# Editing a nanobody against a Sporichthya ATP-binding protein

The target is an ATP-binding protein from Sporichthya, or possibly one domain of it.

Target sequence: MKPRRPAAPRSFVSPFDRPPEVAAEPEVYELGDRVSHDSYGIGTVYALENGAAVTVDFSSGDKRRFTLPCAKLCRL

The binder is a 119-residue nanobody.

Starting sequence: EVQLVESGGGVVQPGGSLRLSCAASGSTSGIKLMAWYRQAPGKQRELVALITSDGTIRSADSVKGRFTISRVNAKDTVYLQMNSLRPEDTALYYCYMLQQRGGRWSDYWGQGTLVTVSS

Co-folded model of the target and the binder:
């Protein structure tokens, strides 16, 4: 007799469970983008909040979060 | 590997001038931009000015009209001309270079040159 454990439900959080959003933003950031900030200098996009914000890991120091649009931040 | 060597720091009275220089050596192809940062005691390092390989210049608002970044003859050398110096400009000034080669980004920092503005 083979004992079988109850299978845990496979739950997979899928990106398509979120409502799709299409935005024509000229400043669209992606993870790993190199960016420049007028005060903090050069950094890398570390995290994204679905077009609402970006967190940048600056080469000079700390990670900082910016709500979008951010006029002082641009992609390189 | 790239090395950045700063020079030109020193002690100067308020209202005075200094010119910093930074020379890049080593594997210097693919320079995207060069920059000056500064760090005052107890503060975070901040951008002062940058110049891109195509000649675009950006400067911090606190130094606009007083500091000028420049390149010499498309060399791997940048300068920072600092005029009308103020005590709040006292800081360790770092040269920075952003390099892109074969799709790979690299950051390089100099060791810093000290600027002291005091009466």
């Amino acid at each position: 007799m083979k004992p079988r454990r109850p299978a845990a439900p496979r739950s997979f959080v899928s990106p398509f469970d979120r409502p799709p959003e299409v935005a024509a933003e000229p400043e669209v950031y992606e993870l790993g983008d190199r960016v420049s900030h007028d005060s903090y200098g050069i950094g890398t996009v570390y995290a994204l909040e679905n077009g609402a914000a970006v967190t940048v890991d600056f080469s000079s120091g700390d990670k900082r979060r910016f709500t979008l649009p951010c006029a002082k931040l641009c992609r390189l | 590997e790239v090395q950045l060597v700063e020079s030109g720091g020193g002690v100067v009275q308020p209202g005075g001038s200094l010119r910093l220089s930074c020379a890049a050596s080593g594997s210097t192809s693919g320079i995207k931009l060069m920059a000056w940062y500064r760090q005052a005691p107890g503060k975070q390092r901040e951008l002062v000015a940058l110049i891109t390989s195509d000649g675009t210049i950006r400067s911090a608002d606190s130094v606009k009209g007083r500091f000028t970044i420049s390149r010499v003859n498309a060399k791997d050398t940048v300068y920072l001309q600092m005029n009308s110096l103020r005590p709040e400009d006292t800081a360790l000034y770092y040269c920075y270079m952003l390099q892109q080669r074969g799709g790979r980004w690299s950051d390089y920092w100099g060791q810093g040159t000290l600027v002291t503005v005091s009466s």

The site combines the target's strand residues R34, S36, H37, Y40, G41, I42, G61 and D62 with its loop residues D38, S39, S59, S60 and L76. Numbering runs sequentially along each chain, not by an antibody scheme.

All structures and effects here come from computation, not from experiment. Each trial edits the template, the best design so far, and is compared with it.

## Trial 1: L to A at position 33, Y to F at 96, Q to R at 100

What happens when CDR1 loses bulk while CDR3 drops a hydroxyl and gains a charge?

Result: The predicted effect is positive, and all three edits enter the template. Binder F96 lies against target I42 and S59 as tyrosine did, so these contacts need no hydroxyl. A33 only grazes I42, where leucine packed, and position 100 has no lasting contact before or after. Binder L47 trades a backbone hydrogen bond to target S39 for packing on S39 and Y40. No single edit can be credited.

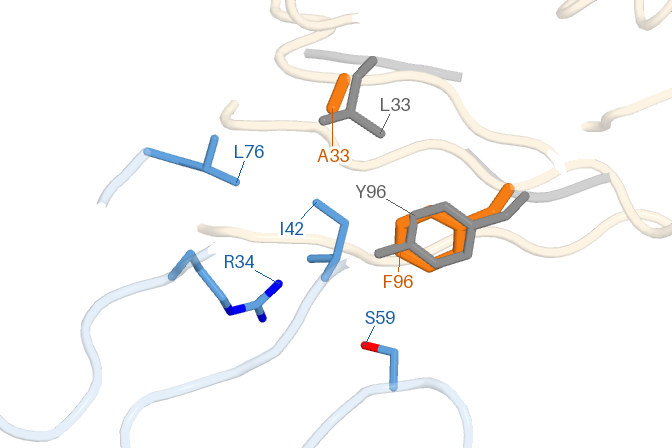
Y to F at position 96 and L to A at 33 near target I42 and S59, with old side chains gray, new ones orange and target residues blue. Here and below, any dashes link polar atoms that lie close in one sampled model; some don't hold up in repeat predictions, and the text doesn't count them.

## Trial 2: R to E at position 58, L to M at 98

How does a charge reversal in CDR2 fare alongside a more flexible CDR3 side chain?

Result: Predicted affinity falls, and the template stays. Binder R58 formed a salt bridge with target D38, whereas E58 makes no steady contact, plausibly because like charges repel. M98 packs against target R34, I42 and L76, which leucine only brushed, but the pair still loses ground.

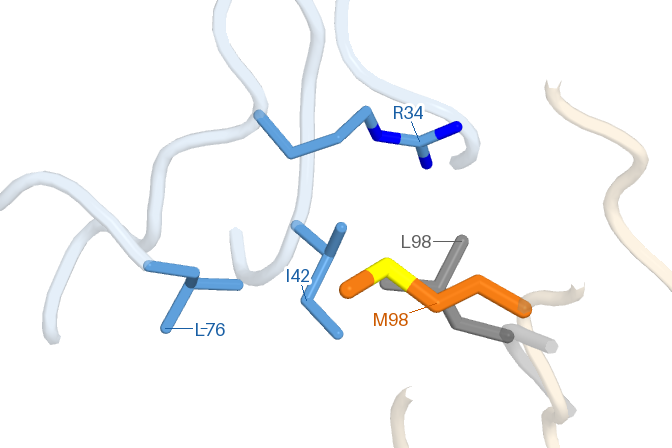
L to M at position 98, with target R34, I42 and L76.

## Trial 3: L to V at position 50, R to N at 58

What do two shorter side chains in CDR2 do?

Result: Predicted binding is essentially unchanged, so neither edit is kept. Binder position 50 moves its contact from target G41 to I42. N58 still rests against target D38 without the salt bridge. That bridge therefore seems dispensable in this pairing, although valine may be compensating.

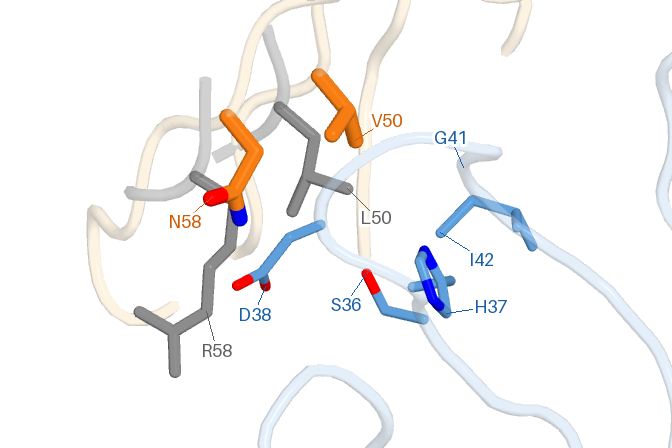
L to V at position 50 and R to N at 58, with target D38, G41 and I42.

## Trial 4: L to F at position 50, L to D at 98

What if one leucine becomes a ring in CDR2 and another an acid in CDR3?

Result: This is a better predicted binder and becomes the template. Binder L50 packed only on target G41, while F50 covers S36, H37, D38 and G41. Glycine has no side chain, which may let a flat ring lie close to the backbone. Binder D98 adds a salt bridge to target R34 and packs on R34 and I42. Either edit could explain the gain.

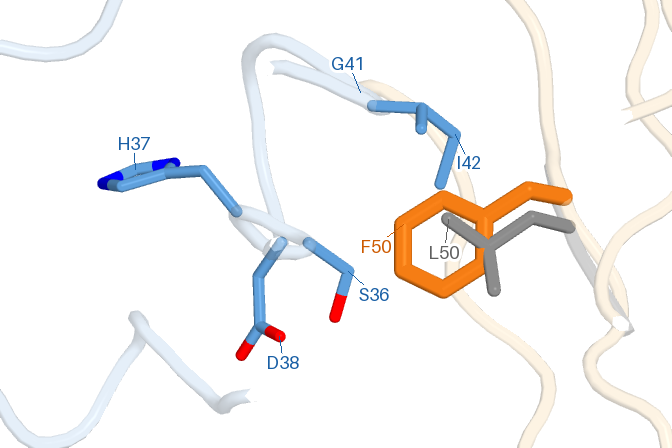
L to F at position 50, with target S36, H37, D38, G41 and I42.

## Trial 5: R to V at position 58, F to L at 96

How do smaller aliphatic residues serve at these CDR2 and CDR3 positions?

Result: The pair is predicted to diminish binding and is dropped. Binder V58 touches target D38 but cannot pair with its charge. L96 keeps target I42 and loses S59, suggesting that leucine spans less surface than the ring. Binder A33 and D98 also lose their packing on I42.

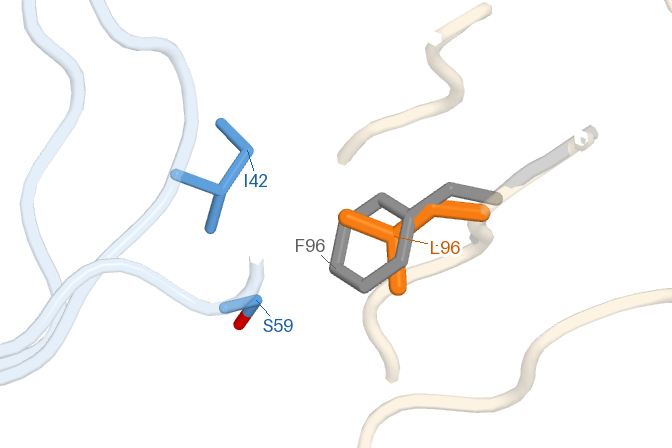
F to L at position 96, with target I42 and S59.

## Trial 6: R to W at position 58, D to E at 107

What follows from a bulky ring in CDR2 and a longer acid in CDR3?

Result: Predicted affinity falls sharply, and the template stands. The variant has no reliable pose, so its contacts cannot be read. In the template, binder R58 pairs with target D38, while D107 forms a salt bridge with target R34 and a hydrogen bond with target S59. Glutamate preserves the charge but may misplace it, or tryptophan may fit poorly.

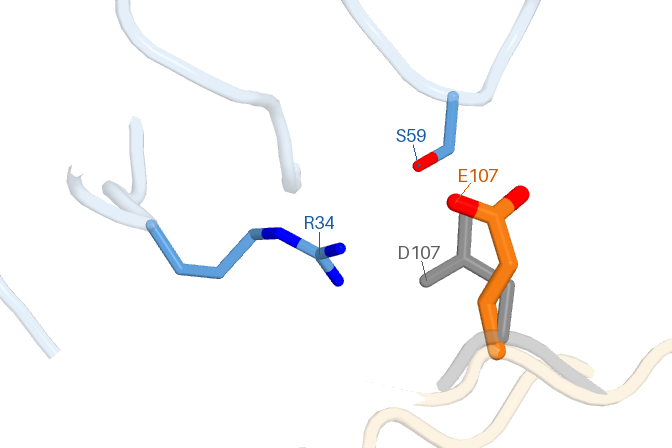
D to E at position 107, with the variant laid onto the template's pose beside target R34 and S59.

## Trial 7: R to P at position 58, S to T at 106

How does the binder respond to proline in CDR2 and an extra methyl in CDR3?

Result: The predicted effect is negative, and both edits are discarded. Binder P58 stays against target D38 without a salt bridge, and proline may also strain the backbone. T106, like serine, only skims target R34, so position 58 is the likelier cause.

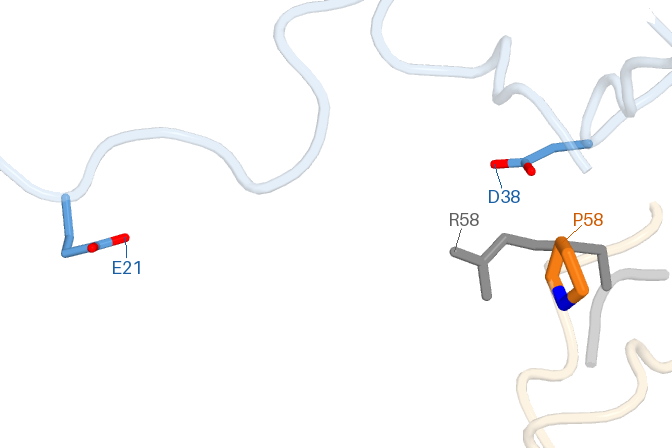
R to P at position 58, with target E21 and D38.

## Trial 8: T to S at position 52, F to V at 96, D to S at 107

What happens when one CDR2 and two CDR3 side chains shrink together?

Result: This is a much poorer predicted binder and is set aside. The pose shifts. Binder V96 loses the ring's contacts with target I42 and S59, and S52 loses a faint touch on L76. S107 still hydrogen-bonds to target S59 but cannot form the salt bridge to R34. Removing two CDR3 supports together may explain the shift.

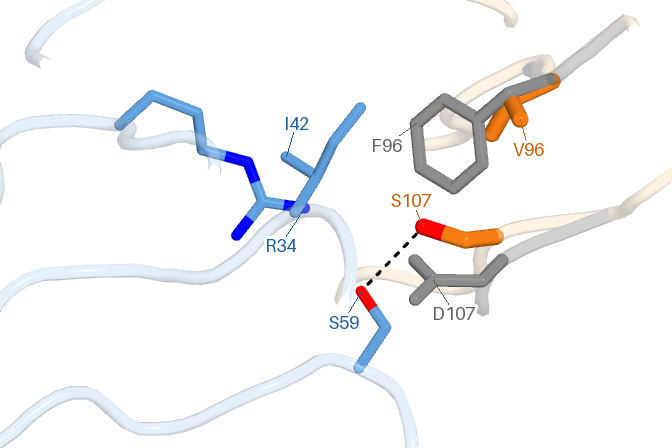
D to S at position 107 and F to V at 96, with the old binder laid onto the new pose beside target R34, I42 and S59.

## Trial 9: T to P at position 52, S to R at 106

What comes of stiffening CDR2 while adding a positive charge to CDR3?

Result: Predicted affinity falls, leaving the template in place. Binder T52 and S106 only grazed target L76 and R34, respectively, and neither replacement holds a contact. Binder Y37, in the framework, moves from target S60 to G41, and A33 leaves I42. These small rearrangements do not clearly explain the loss.

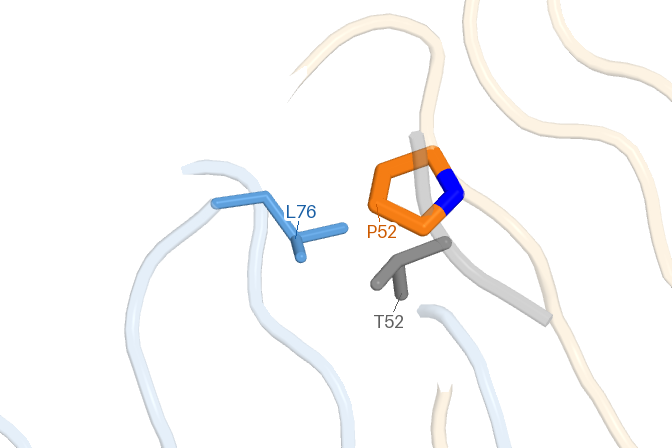
T to P at position 52, with target L76.

## Trial 10: R to Y at position 58, S to G at 106

How does a polar ring in CDR2 combine with glycine in CDR3?

Result: The predicted effect is strongly negative, and neither edit survives. Binder Y58 packs on target D38 and exchanges the salt bridge for a hydrogen bond to its backbone. Binder F50 loses target H37 and G41, so tyrosine may disturb the nearby ring. G106 remains marginal to target R34 but could loosen the loop.

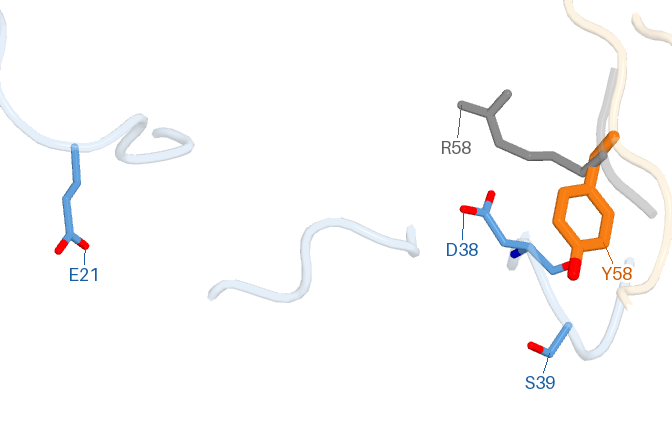
R to Y at position 58, with target E21, D38 and S39.

## Trial 11: S to Y at position 59, D to Q at 98

What if a CDR2 serine becomes aromatic and a CDR3 acid becomes an amide?

Result: The edits are predicted to diminish binding greatly and are not kept. No dependable pose emerges. Binder S59 barely reached target D38, and glutamine cannot reproduce the salt bridge from binder D98 to target R34. Uncharged leucine served at 98 earlier, however, so lost charge alone is a doubtful explanation.

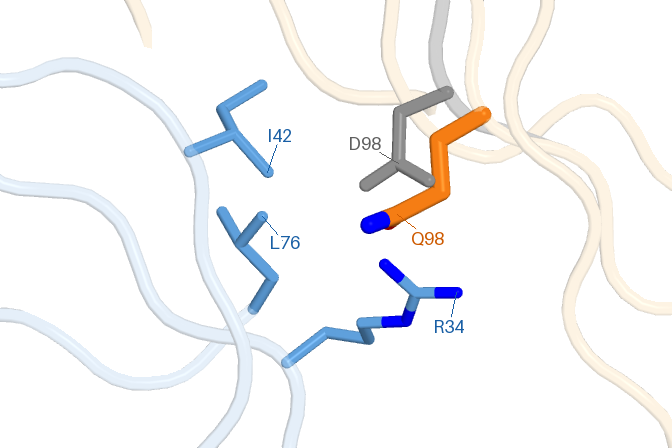
D to Q at position 98, with target R34, I42 and L76.

## Trial 12: A to S at position 33, F to I at 96, S to R at 106

How does a hydroxyl in CDR1 fare with a branched residue and an arginine in CDR3?

Result: Predicted affinity drops steeply, so the template holds. The variant's placement is too uncertain to assign contacts. Binder A33 and F96 both packed on target I42, and a polar serine and a ringless isoleucine may suit that hydrophobic side chain less well. R106 also puts a positive charge near target R34.

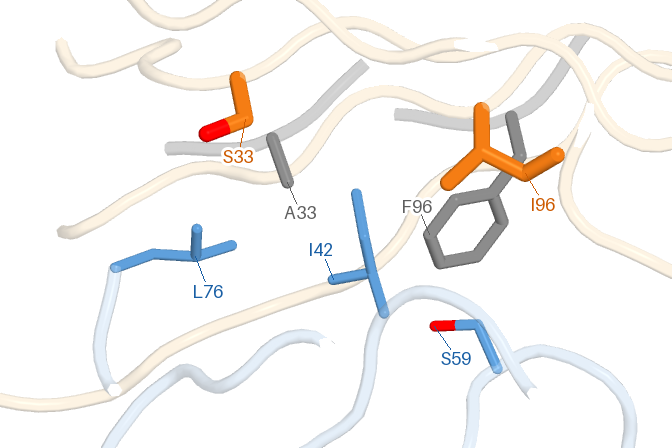
A to S at position 33 and F to I at 96, with target I42, S59 and L76.

## Trial 13: R to D at position 58, D to E at 98

What does a new acid in CDR2 do together with a lengthened one in CDR3?

Result: The variant is a far poorer predicted binder and is dropped. Again there is no trustworthy pose. Binder D58 would face target D38 with a like charge, replacing a salt bridge. E98 could in principle still pair with target R34, but its extra length may not fit.

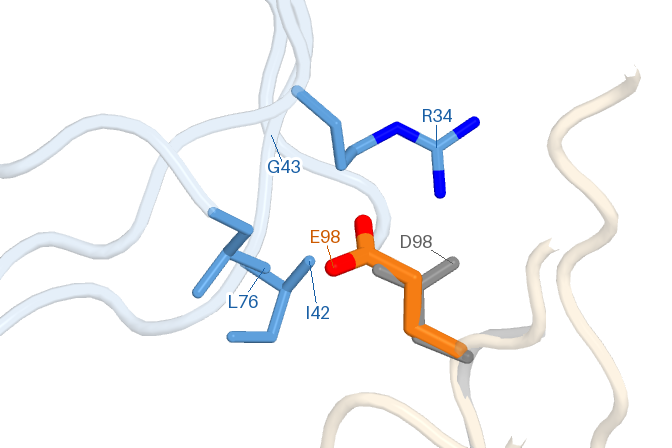
D to E at position 98, with the variant laid onto the template's pose beside target R34, I42 and L76.

## Trial 14: F to W at position 96, D to E at 98, W to F at 105

How do three conservative CDR3 edits add up?

Result: Their predicted effect is heavily negative, and none is carried forward. The complex cannot be modelled with confidence. In the template, binder F96 packs on target I42 and S59, D98 pairs with R34, and W105 lies against R34 and L76. Each edit keeps the chemical class but changes size, suggesting that shape matters here.

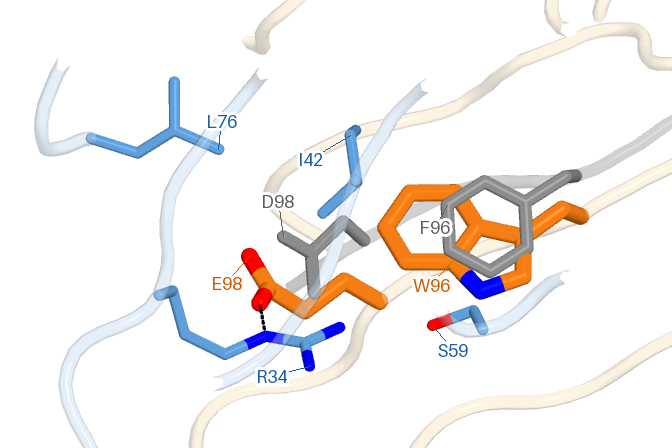
F to W at position 96 and D to E at 98, with target R34, I42, S59 and L76.

## Trial 15: S to R at position 59, S to K at 106, D to G at 107

What happens when CDR2 and CDR3 each gain a basic residue and CDR3 loses an acid?

Result: Predicted affinity falls a long way, and the template remains. Binder R59 and K106 lose the serines' faint touches on target D38 and R34. G107 gives up both the salt bridge to target R34 and the hydrogen bond to target S59, the most evident loss among the three.

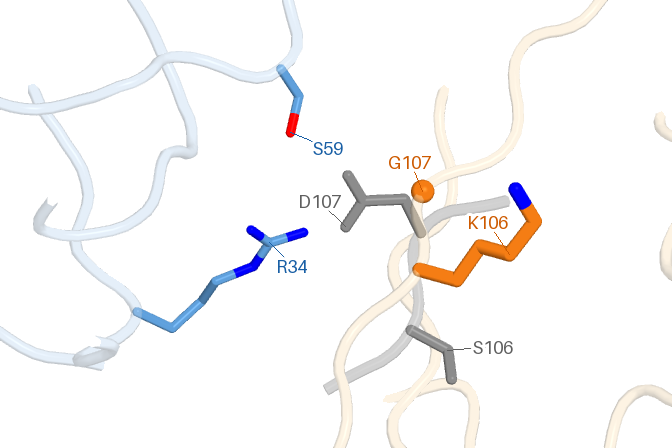
D to G at position 107 and S to K at 106, with target R34 and S59.

## Trial 16: D to R at position 54, D to L at 98

What if one aspartate becomes arginine in CDR2 and another returns to leucine in CDR3?

Result: The pair is predicted to boost binding and becomes the template. Binder position 54 has no steady contact either way. L98 packs on target R34, giving up the salt bridge and the I42 contact. Binder F50 now reaches I42, and binder R45 hydrogen-bonds to the backbone of target S59 as D107 loses its bond to that residue. These contacts do not settle the cause, but the bridge at 98 appears dispensable, which points toward F50 for the gain in trial 4.

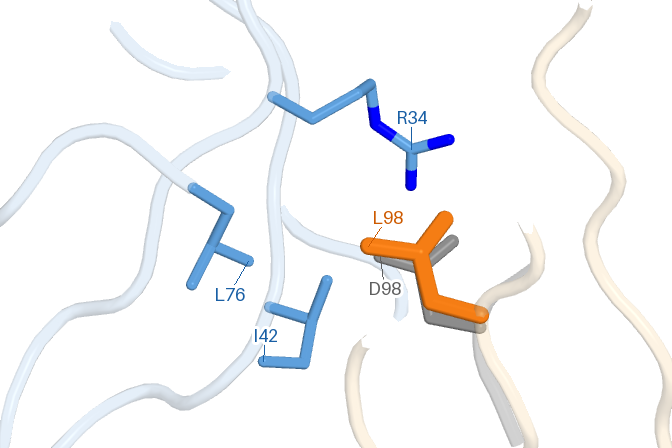
D to L at position 98, with target R34, I42 and L76.

## The final design

The best design comes from trial 16. It is a far better predicted binder than the start, with a confidently modelled interface, and differs by carrying A33, F50, R54, F96 and R100.

Final sequence: EVQLVESGGGVVQPGGSLRLSCAASGSTSGIKAMAWYRQAPGKQRELVAFITSRGTIRSADSVKGRFTISRVNAKDTVYLQMNSLRPEDTALYYCFMLQRRGGRWSDYWGQGTLVTVSS

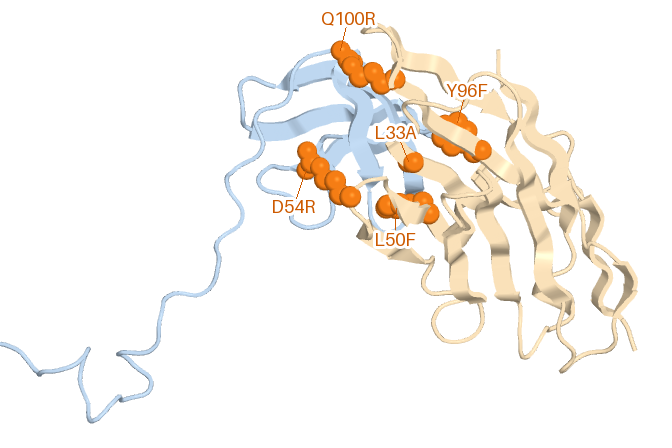
The whole final complex, with the target pale blue, the binder pale orange and side chains that differ from the start as orange spheres.

## What this target wants from a binder

Since edits always come in groups, preferences at single positions are inferences. The predictions favor a nonpolar cover over target G41 and I42. Binder F50 stretches from target S36 to I42, F96 spans target I42 and S59, and a small A33 packs alongside. The unedited framework residues Y37, Q44, R45, L47 and W109 add packing and hydrogen bonds.

They also favor opposite charges at two places: binder R58 against target D38, and binder D107 against target R34, on which W105 and L98 also pack. Asparagine is tolerated at 58 when paired with V50, and 98 accepts leucine or aspartate. R54 and R100 have no demonstrated role.

The predictions argue against acids, aromatic rings, valine or proline at 58, aliphatic residues or tryptophan at 96, and glutamate or glutamine at 98. Every variant that replaces D107 is also a much poorer predicted binder, even when the charge is kept.